The target is a DUF1934 domain-containing protein from Abiotrophia.

Target sequence: MRRVSIDLQVEQQIIYPDSQQVERYDHKTQAVLLELESFTKLTYQNLNQEPVEVKWLPQADGSTQIQVSQAQGILLFVPNQETTTSYQTPQGSWTLSVHTQHLHWHFEPADQPGKTRYALTIDYQLKNDQELLGNYRFRLIYVA

Starting nanobody, numbered sequentially along the chain: EVQLVESGGGLVQAGGSLRLSCVASGIITDKSIMAWYRQPPGNERDWVATIFGEKIEYADSVKGRFTVSRDNAKNTLYLQMNSLEPEDTATYYCWDLLRFIWGQGTLVTVSS

The predicted pose of the binder on its target:
Amino acid sequence: MRRVSIDLQVEQQIIYPDSQQVERYDHKTQAVLLELESFTKLTYQNLNQEPVEVKWLPQADGSTQIQVSQAQGILLFVPNQETTTSYQTPQGSWTLSVHTQHLHWHFEPADQPGKTRYALTIDYQLKNDQELLGNYRFRLIYVA
Amino acid sequence: EVQLVESGGGLVQAGGSLRLSCVASGIITDKSIMAWYRQPPGNERDWVATIFGEKIEYADSVKGRFTVSRDNAKNTLYLQMNSLEPEDTATYYCWDLLRFIWGQGTLVTVSS
């Protein structure tokens, strides 16, 4: 078990289907990394200083799912599958589909001795029913 | 990077009206899912209204008094607030679901 504070690079790319406009967001922040036998968790603040939690969820078949939790909702990324997320309001709710196109967890030796550079990349789509709302690339990069 | 900037807040007497604006520095469309939230002093942020295409939902506390509209050509979301009461006093925030971002807020104070 390890609990450490790390420097985190957060990247997000959004491609909108109608305009093909590409938006990129890139920021650096402090994060808390928690490594347990059963899962790994990373917690940081987004650009609006609200907490984001990213969990690596190992599965019995050897695959890994990623869960990203924020106040407004939870995104579950299952490789090559669709999951759902709901945005609840007192008056109603929206259910969006999250289609994970690619999920890649990469690591290599870091410049610092005894440390590893990690990069998580998730390519996914958000849909409302059958309507594509956006194509996303989400990346986390850190040394630990 | 796209930012949301709210404006139009201020001091108003009970029974008055204000129109808030939220200008996005990027494109908004009919596929955008955008919302207004408010945070009363010392309290949690409360949902006010959401717009997605032509579908608009309102919190019960503001139904009939507040109206949301969107001008995609100006990348702007509006909140028209009528019949304001002191309990409407809050910092009002704009939220863009697809971008997962908030604006910095605009303060509305309703005096009795």

All structures and binding outcomes described here are computational predictions, and none has been measured.

Round 1 changes isoleucine 101 to aspartate in the nanobody's CDR3. The variant is predicted to perform worse than its parent, the best design so far. Ile101 only grazes target Asn48, whereas aspartate lies against target Leu47 and hydrogen-bonds to its backbone. However, binder Leu98 loses its backbone hydrogen bond to target Tyr136 and the N-terminal contacts rearrange, which may outweigh the local gain.

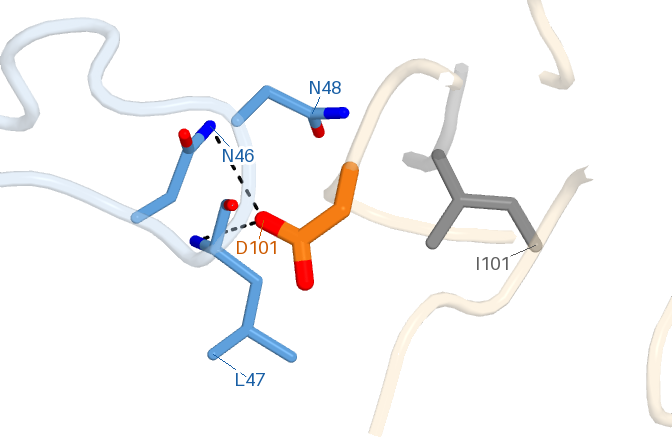
Isoleucine 101 to aspartate, with the old side chain in gray, the new one in orange and target Asn46, Leu47 and Asn48 in blue. Only one of the repeated predictions is pictured each time, with dashes for its possible hydrogen bonds; some don't hold up in repeat predictions, and the text doesn't count them.

Round 2 changes leucine 98 to isoleucine in CDR3. Predicted affinity falls sharply, and no reliable complex is modelled. Leu98 rests on target Leu133 while its backbone bonds to target Tyr136. Isoleucine is equally hydrophobic but branches closer to the backbone, so shape probably matters here.

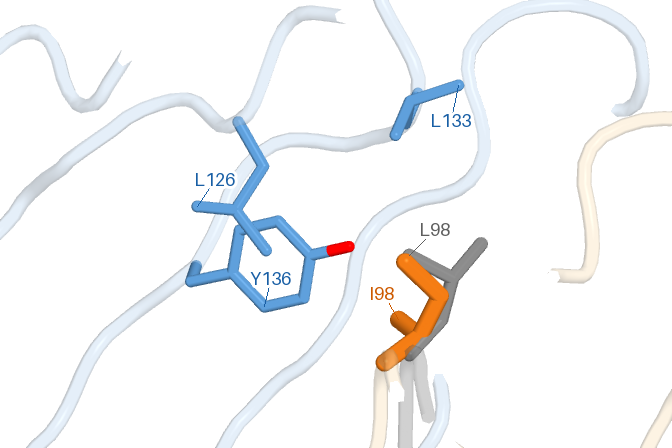
Leucine 98 to isoleucine, beside target Leu126, Leu133 and Tyr136.

Round 3 combines isoleucine 33 to serine in CDR1 with tyrosine 58 to valine in CDR2. The pair is expected to weaken binding greatly, and the pose becomes uncertain. In the parent, Ile33 meets target Leu96, while Tyr58 merely brushes target Gln91. Losing the hydrophobic contact is a plausible cause, but the two effects cannot be separated.

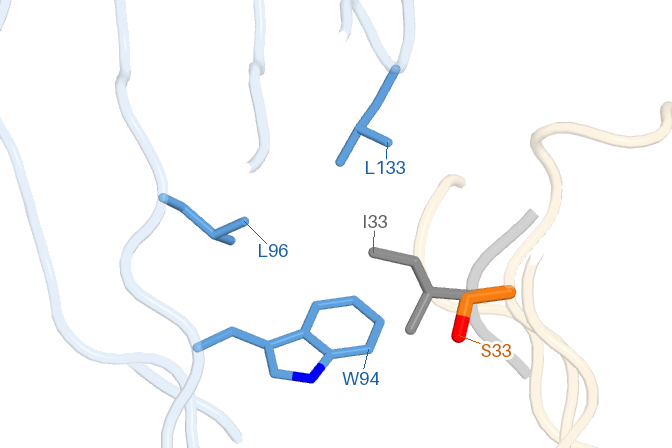
Isoleucine 33 to serine, beside target Trp94, Leu96 and Leu133.

Round 4 changes phenylalanine 52 to proline in CDR2 and leucine 97 to proline in CDR3. The variant is predicted to perform far worse than the parent, with no dependable placement on the target. Phe52 covers target Trp94, Asn128 and Leu133, and Leu97 contacts target Tyr87. Proline offers less surface and constrains the backbone, which could be damaging at either site.

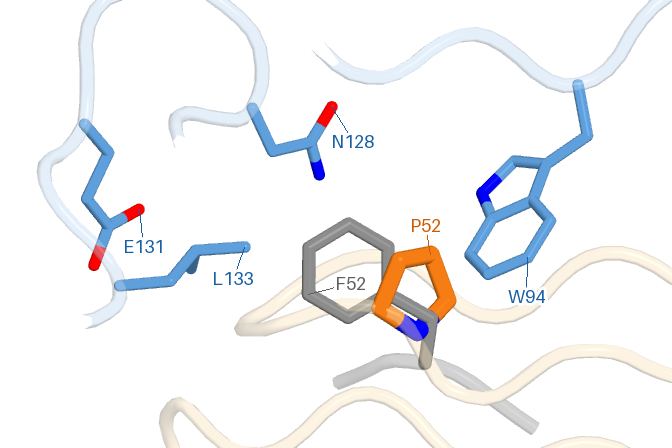
Phenylalanine 52 to proline, beside target Trp94, Asn128, Glu131 and Leu133.

Round 5 changes arginine 99 to glutamine in CDR3. Much of the predicted affinity is lost, along with any well-defined pose. Arg99 lies against target Ile14, hydrogen-bonds to target Tyr16 and forms a salt bridge with target Glu23. Glutamine can still donate hydrogen bonds, which suggests that arginine's charge or reach is what counts.

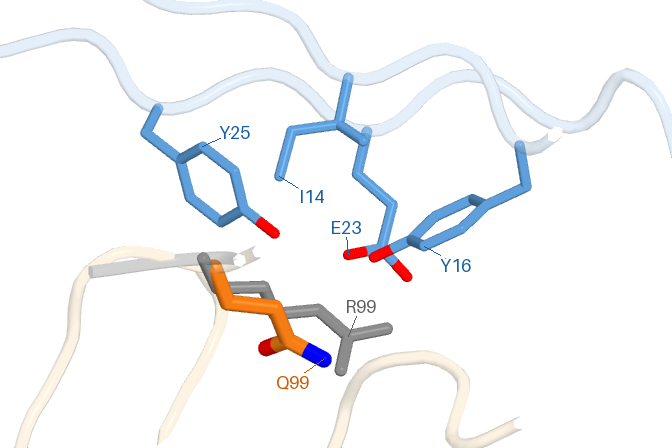
Arginine 99 to glutamine, beside target Ile14, Tyr16, Glu23 and Tyr25.

Round 6 pairs lysine 31 to proline in CDR1 with tyrosine 58 to phenylalanine. Binding is expected to be much weaker, and no convincing complex emerges. Lys31 forms salt bridges with target Asp18 and Glu131 and touches target Leu133, whereas Tyr58 is peripheral. Proline removes the charge and may distort the loop, although its effect is not isolated.

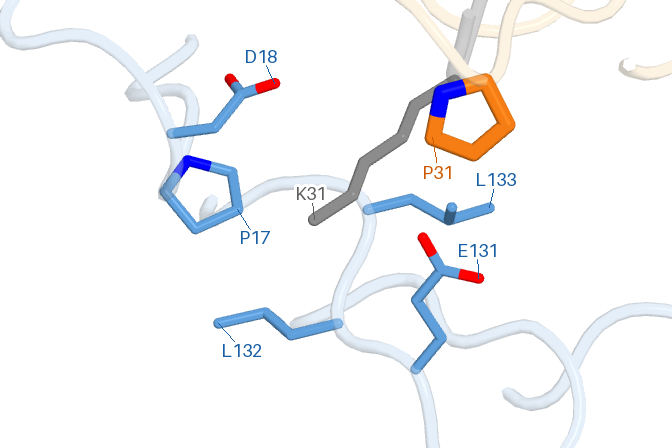
Lysine 31 to proline, beside target Asp18, Glu131 and Leu133.

Round 7 changes lysine 31 to tyrosine and, in CDR2, threonine 50 to tryptophan. The variant is predicted to fall far below the parent and cannot be docked with confidence. It gives up the Lys31 salt bridges and puts a large ring where the small Thr50 meets target Trp94. Crowding at either position could be responsible.

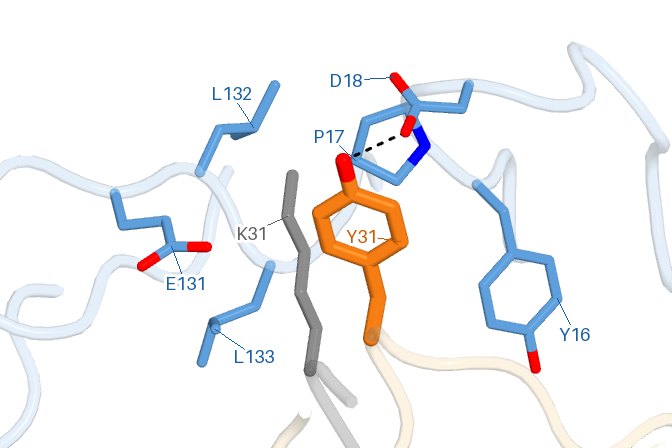
Lysine 31 to tyrosine, beside target Tyr16, Asp18, Glu131 and Leu133.

Round 8 combines glutamate 57 to leucine in CDR2 with leucine 97 to tyrosine. Predicted affinity rises, and this variant becomes the parent. Leu57 retains glutamate's contact with target Trp94 and adds target Gly92, while Tyr97 keeps target Tyr87 and also reaches Trp94. Elsewhere, binder Phe100 gains target Leu75 and binder Trp95 leaves target Tyr87. Both new side chains appear suited to an aromatic, largely nonpolar patch, but neither can be credited alone.

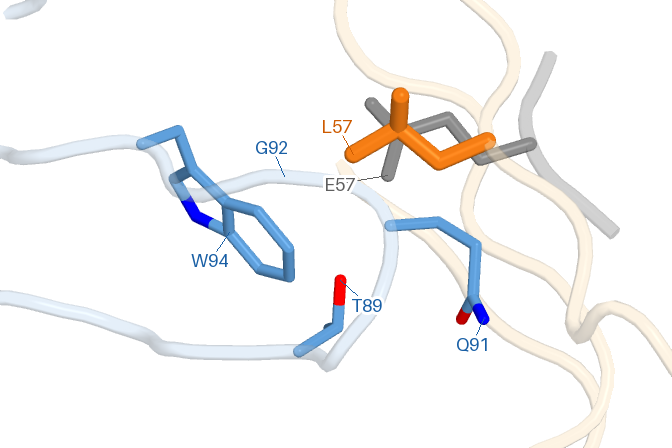
Glutamate 57 to leucine, beside target Thr89, Gln91, Gly92 and Trp94.

Round 9 changes arginine 99 to isoleucine. This is expected to weaken binding severely, and the pose is no longer reliable. Isoleucine can provide neither the hydrogen bond to target Tyr16 nor the salt bridge to target Glu23. As with glutamine, a shorter, neutral side chain seems inadequate.

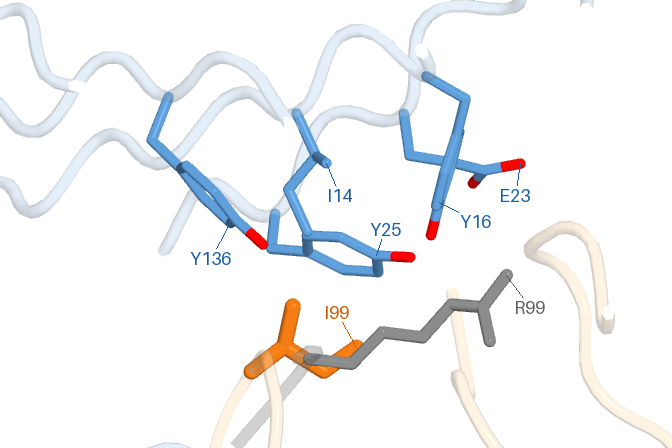
Arginine 99 to isoleucine, beside target Ile14, Tyr16, Glu23 and Tyr25.

Round 10 changes phenylalanine 52 to valine and leucine 98 to glutamine. The variant is predicted to perform worse than the parent. Val52 still touches target Trp94 and Asn128 but misses Leu96, which phenylalanine reaches in this parent. Gln98 contacts and hydrogen-bonds to target Tyr136 but gives up target Leu133. Both substitutions shed hydrophobic contact, for which the new polar interactions apparently do not compensate.

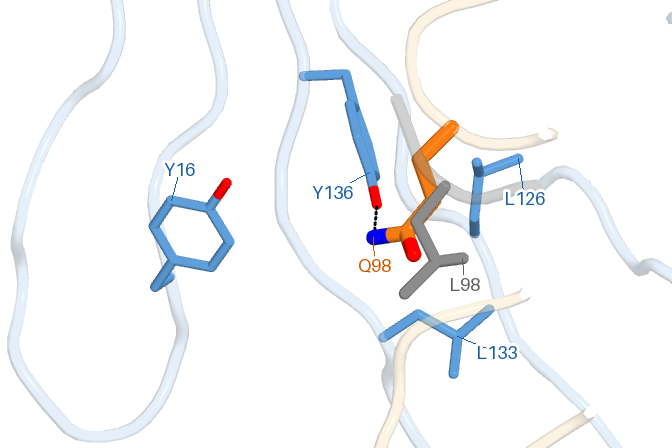
Leucine 98 to glutamine, beside target Tyr16, Leu126, Leu133 and Tyr136.

Round 11 changes lysine 55 to arginine in CDR2. Predicted affinity improves, and the substitution is carried forward. Lys55 has no consistent partner, whereas arginine hydrogen-bonds to the backbone of target Ser93 and lies against target Trp94. Its flat guanidinium group probably suits both roles better than lysine's amine. Binder Ile33, Tyr37 and Thr50 also gain contacts with target Tyr87, although others lapse, including that of binder Tyr97 with target Trp94.

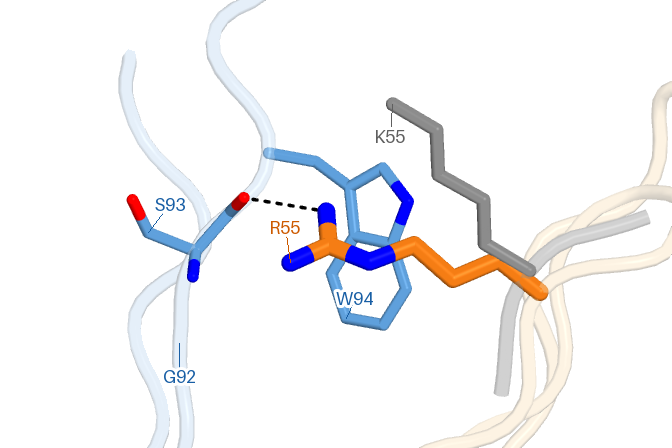
Lysine 55 to arginine, beside target Gly92, Ser93 and Trp94.

Round 12 tests arginine 99 to isoleucine in this new parent. Binding is again expected to be far weaker, with no trustworthy pose. Arg99 still links target Tyr16 and Glu23 in the parent, and the added CDR2 contacts do not seem to make those links dispensable.

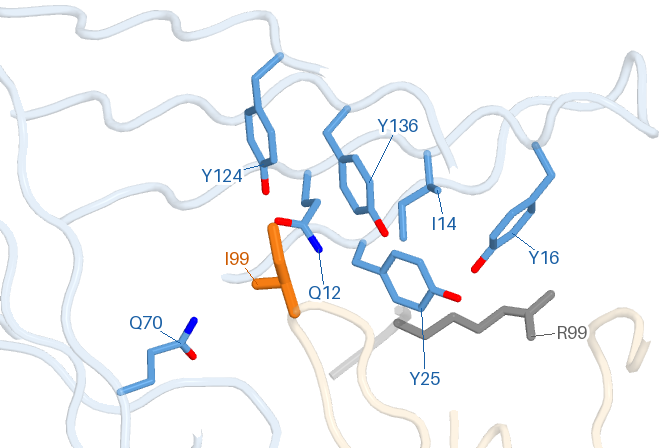
Arginine 99 to isoleucine, laid onto the earlier design's pose, beside target Ile14, Tyr16, Tyr25 and Tyr136.

Round 13 combines phenylalanine 52 to tyrosine with arginine 55 to valine. The variant is predicted to perform much worse than the parent. Tyr52 keeps target Trp94 and Asn128 and gains a hydrogen bond to Glu131, but loses Leu133. Val55 makes no bond to target Ser93 and only skims Trp94. Removing the arginine plausibly contributes, given round 11, but the tyrosine may also carry a cost.

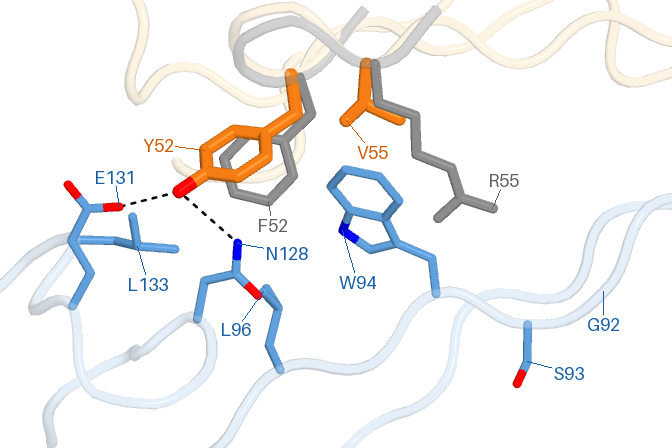
Phenylalanine 52 to tyrosine and arginine 55 to valine, beside target Ser93, Trp94, Asn128, Glu131 and Leu133.

Round 14 changes phenylalanine 100 to glutamine in CDR3. Predicted affinity increases, making this variant the parent. Both residues hydrogen-bond through their backbone to target Asn48, so direct contacts do not explain the gain. Glutamine may suit the polar surroundings better than a phenyl ring. Binder Arg99 also gains a hydrogen bond to target Tyr25, while binder Ile33 leaves target Leu96.

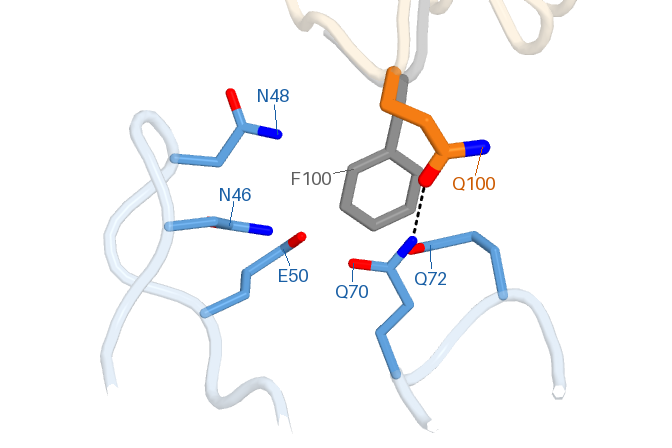
Phenylalanine 100 to glutamine, beside target Asn48, Glu50, Gln70 and Gln72.

Round 15 changes tyrosine 97 to isoleucine. The substitution is expected to weaken binding considerably. Tyr97 spans target Tyr87 and Leu96, whereas isoleucine reaches only Tyr87. Binder Leu98 also loses target Tyr16, and binder Arg99 loses its bond to target Tyr25. The larger ring probably fills this site and helps position the neighboring CDR3 residues.

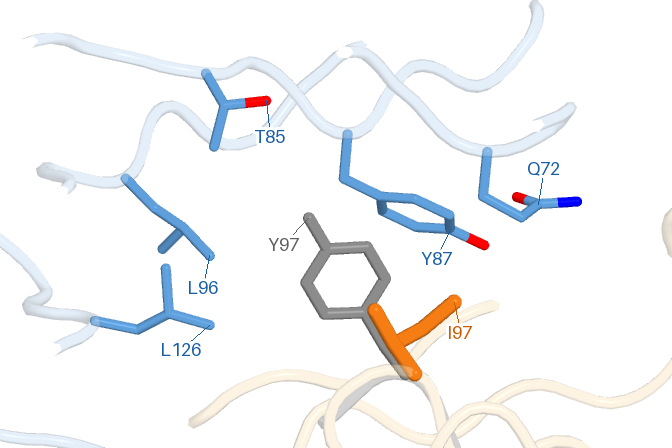
Tyrosine 97 to isoleucine, beside target Thr85, Tyr87, Leu96 and Leu126.

Round 16 changes glutamine 100 to histidine. The variant is predicted to perform on par with the parent, which is retained. Histidine preserves the backbone bond to target Asn48 and adds a contact with target Gln70 that brings no evident benefit. Either polar side chain appears acceptable here.

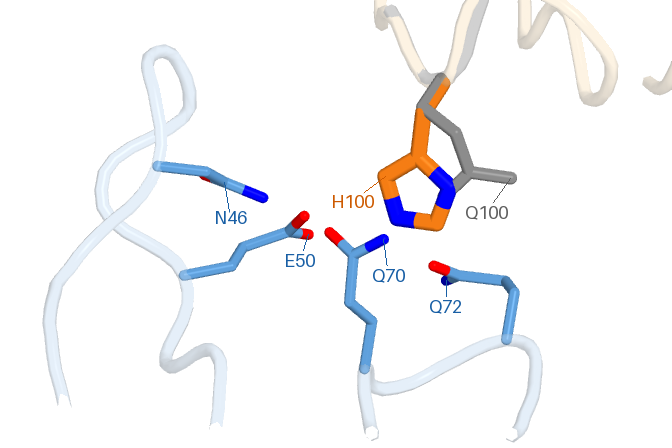
Glutamine 100 to histidine, beside target Asn46, Glu50, Gln70 and Gln72.

Round 17 changes lysine 31 to histidine. Predicted affinity is essentially unchanged, and lysine stays. In this parent Lys31 touches target Glu131 and Leu133 without its earlier salt bridges, and histidine keeps only Leu133. A full positive charge therefore seems unnecessary at this stage, which cautions against attributing rounds 6 and 7 to charge alone.

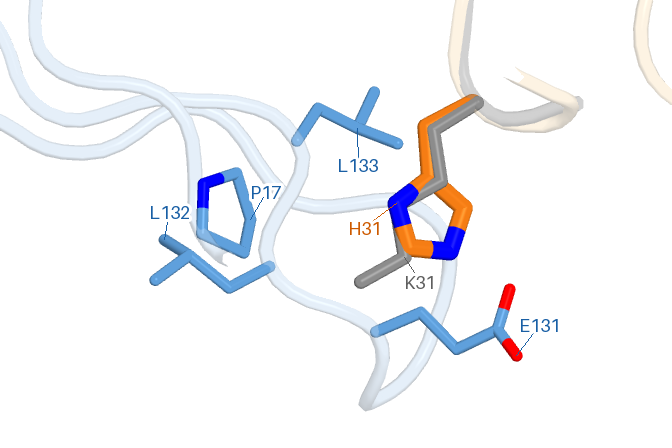
Lysine 31 to histidine, beside target Pro17, Glu131, Leu132 and Leu133.

The best design overall is that of round 14, which carries lysine 55 to arginine, glutamate 57 to leucine, leucine 97 to tyrosine and phenylalanine 100 to glutamine. Its interface is modelled with confidence, and it is predicted to bind far better than the starting nanobody.

Final sequence: EVQLVESGGGLVQAGGSLRLSCVASGIITDKSIMAWYRQPPGNERDWVATIFGERILYADSVKGRFTVSRDNAKNTLYLQMNSLEPEDTATYYCWDYLRQIWGQGTLVTVSS

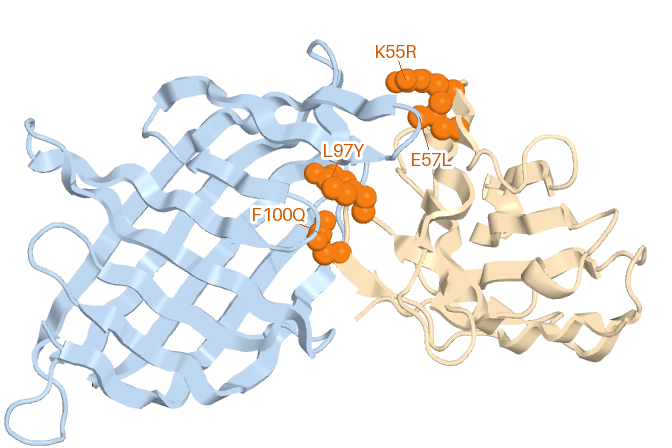
The whole final complex, with the target in pale blue, the binder in pale orange and the side chains that differ from the start as orange spheres.

The predictions favor a binder that covers the target's Tyr87, Trp94, Leu96 and Leu133 with well-fitted hydrophobic and aromatic side chains. Tyrosine is preferred at binder position 97 and leucine at 98. Phe52 and Leu57 flank target Trp94, although neither is tested alone. Arginine is favored at position 99, where it engages target Tyr16, Glu23 and Tyr25, and at 55, where it joins the target's Ser93 backbone and Trp94. Position 100 favors a polar residue, either glutamine or histidine, and position 31 accepts lysine or histidine. Binder framework residues complete the modelled interface, notably Tyr37 at target Tyr87, Trp47 across target Thr89 to Gln91, and Trp102 at target Asn48 and Glu50.

The predictions argue against shorter, neutral residues at binder position 99, isoleucine at 97 or 98, and aspartate at 101. Loop prolines, serine at 33 and tryptophan at 50 also warrant caution, though each appears only in a paired substitution. An added hydrogen bond does not ensure a predicted gain, particularly when existing hydrophobic or backbone contacts are lost with it.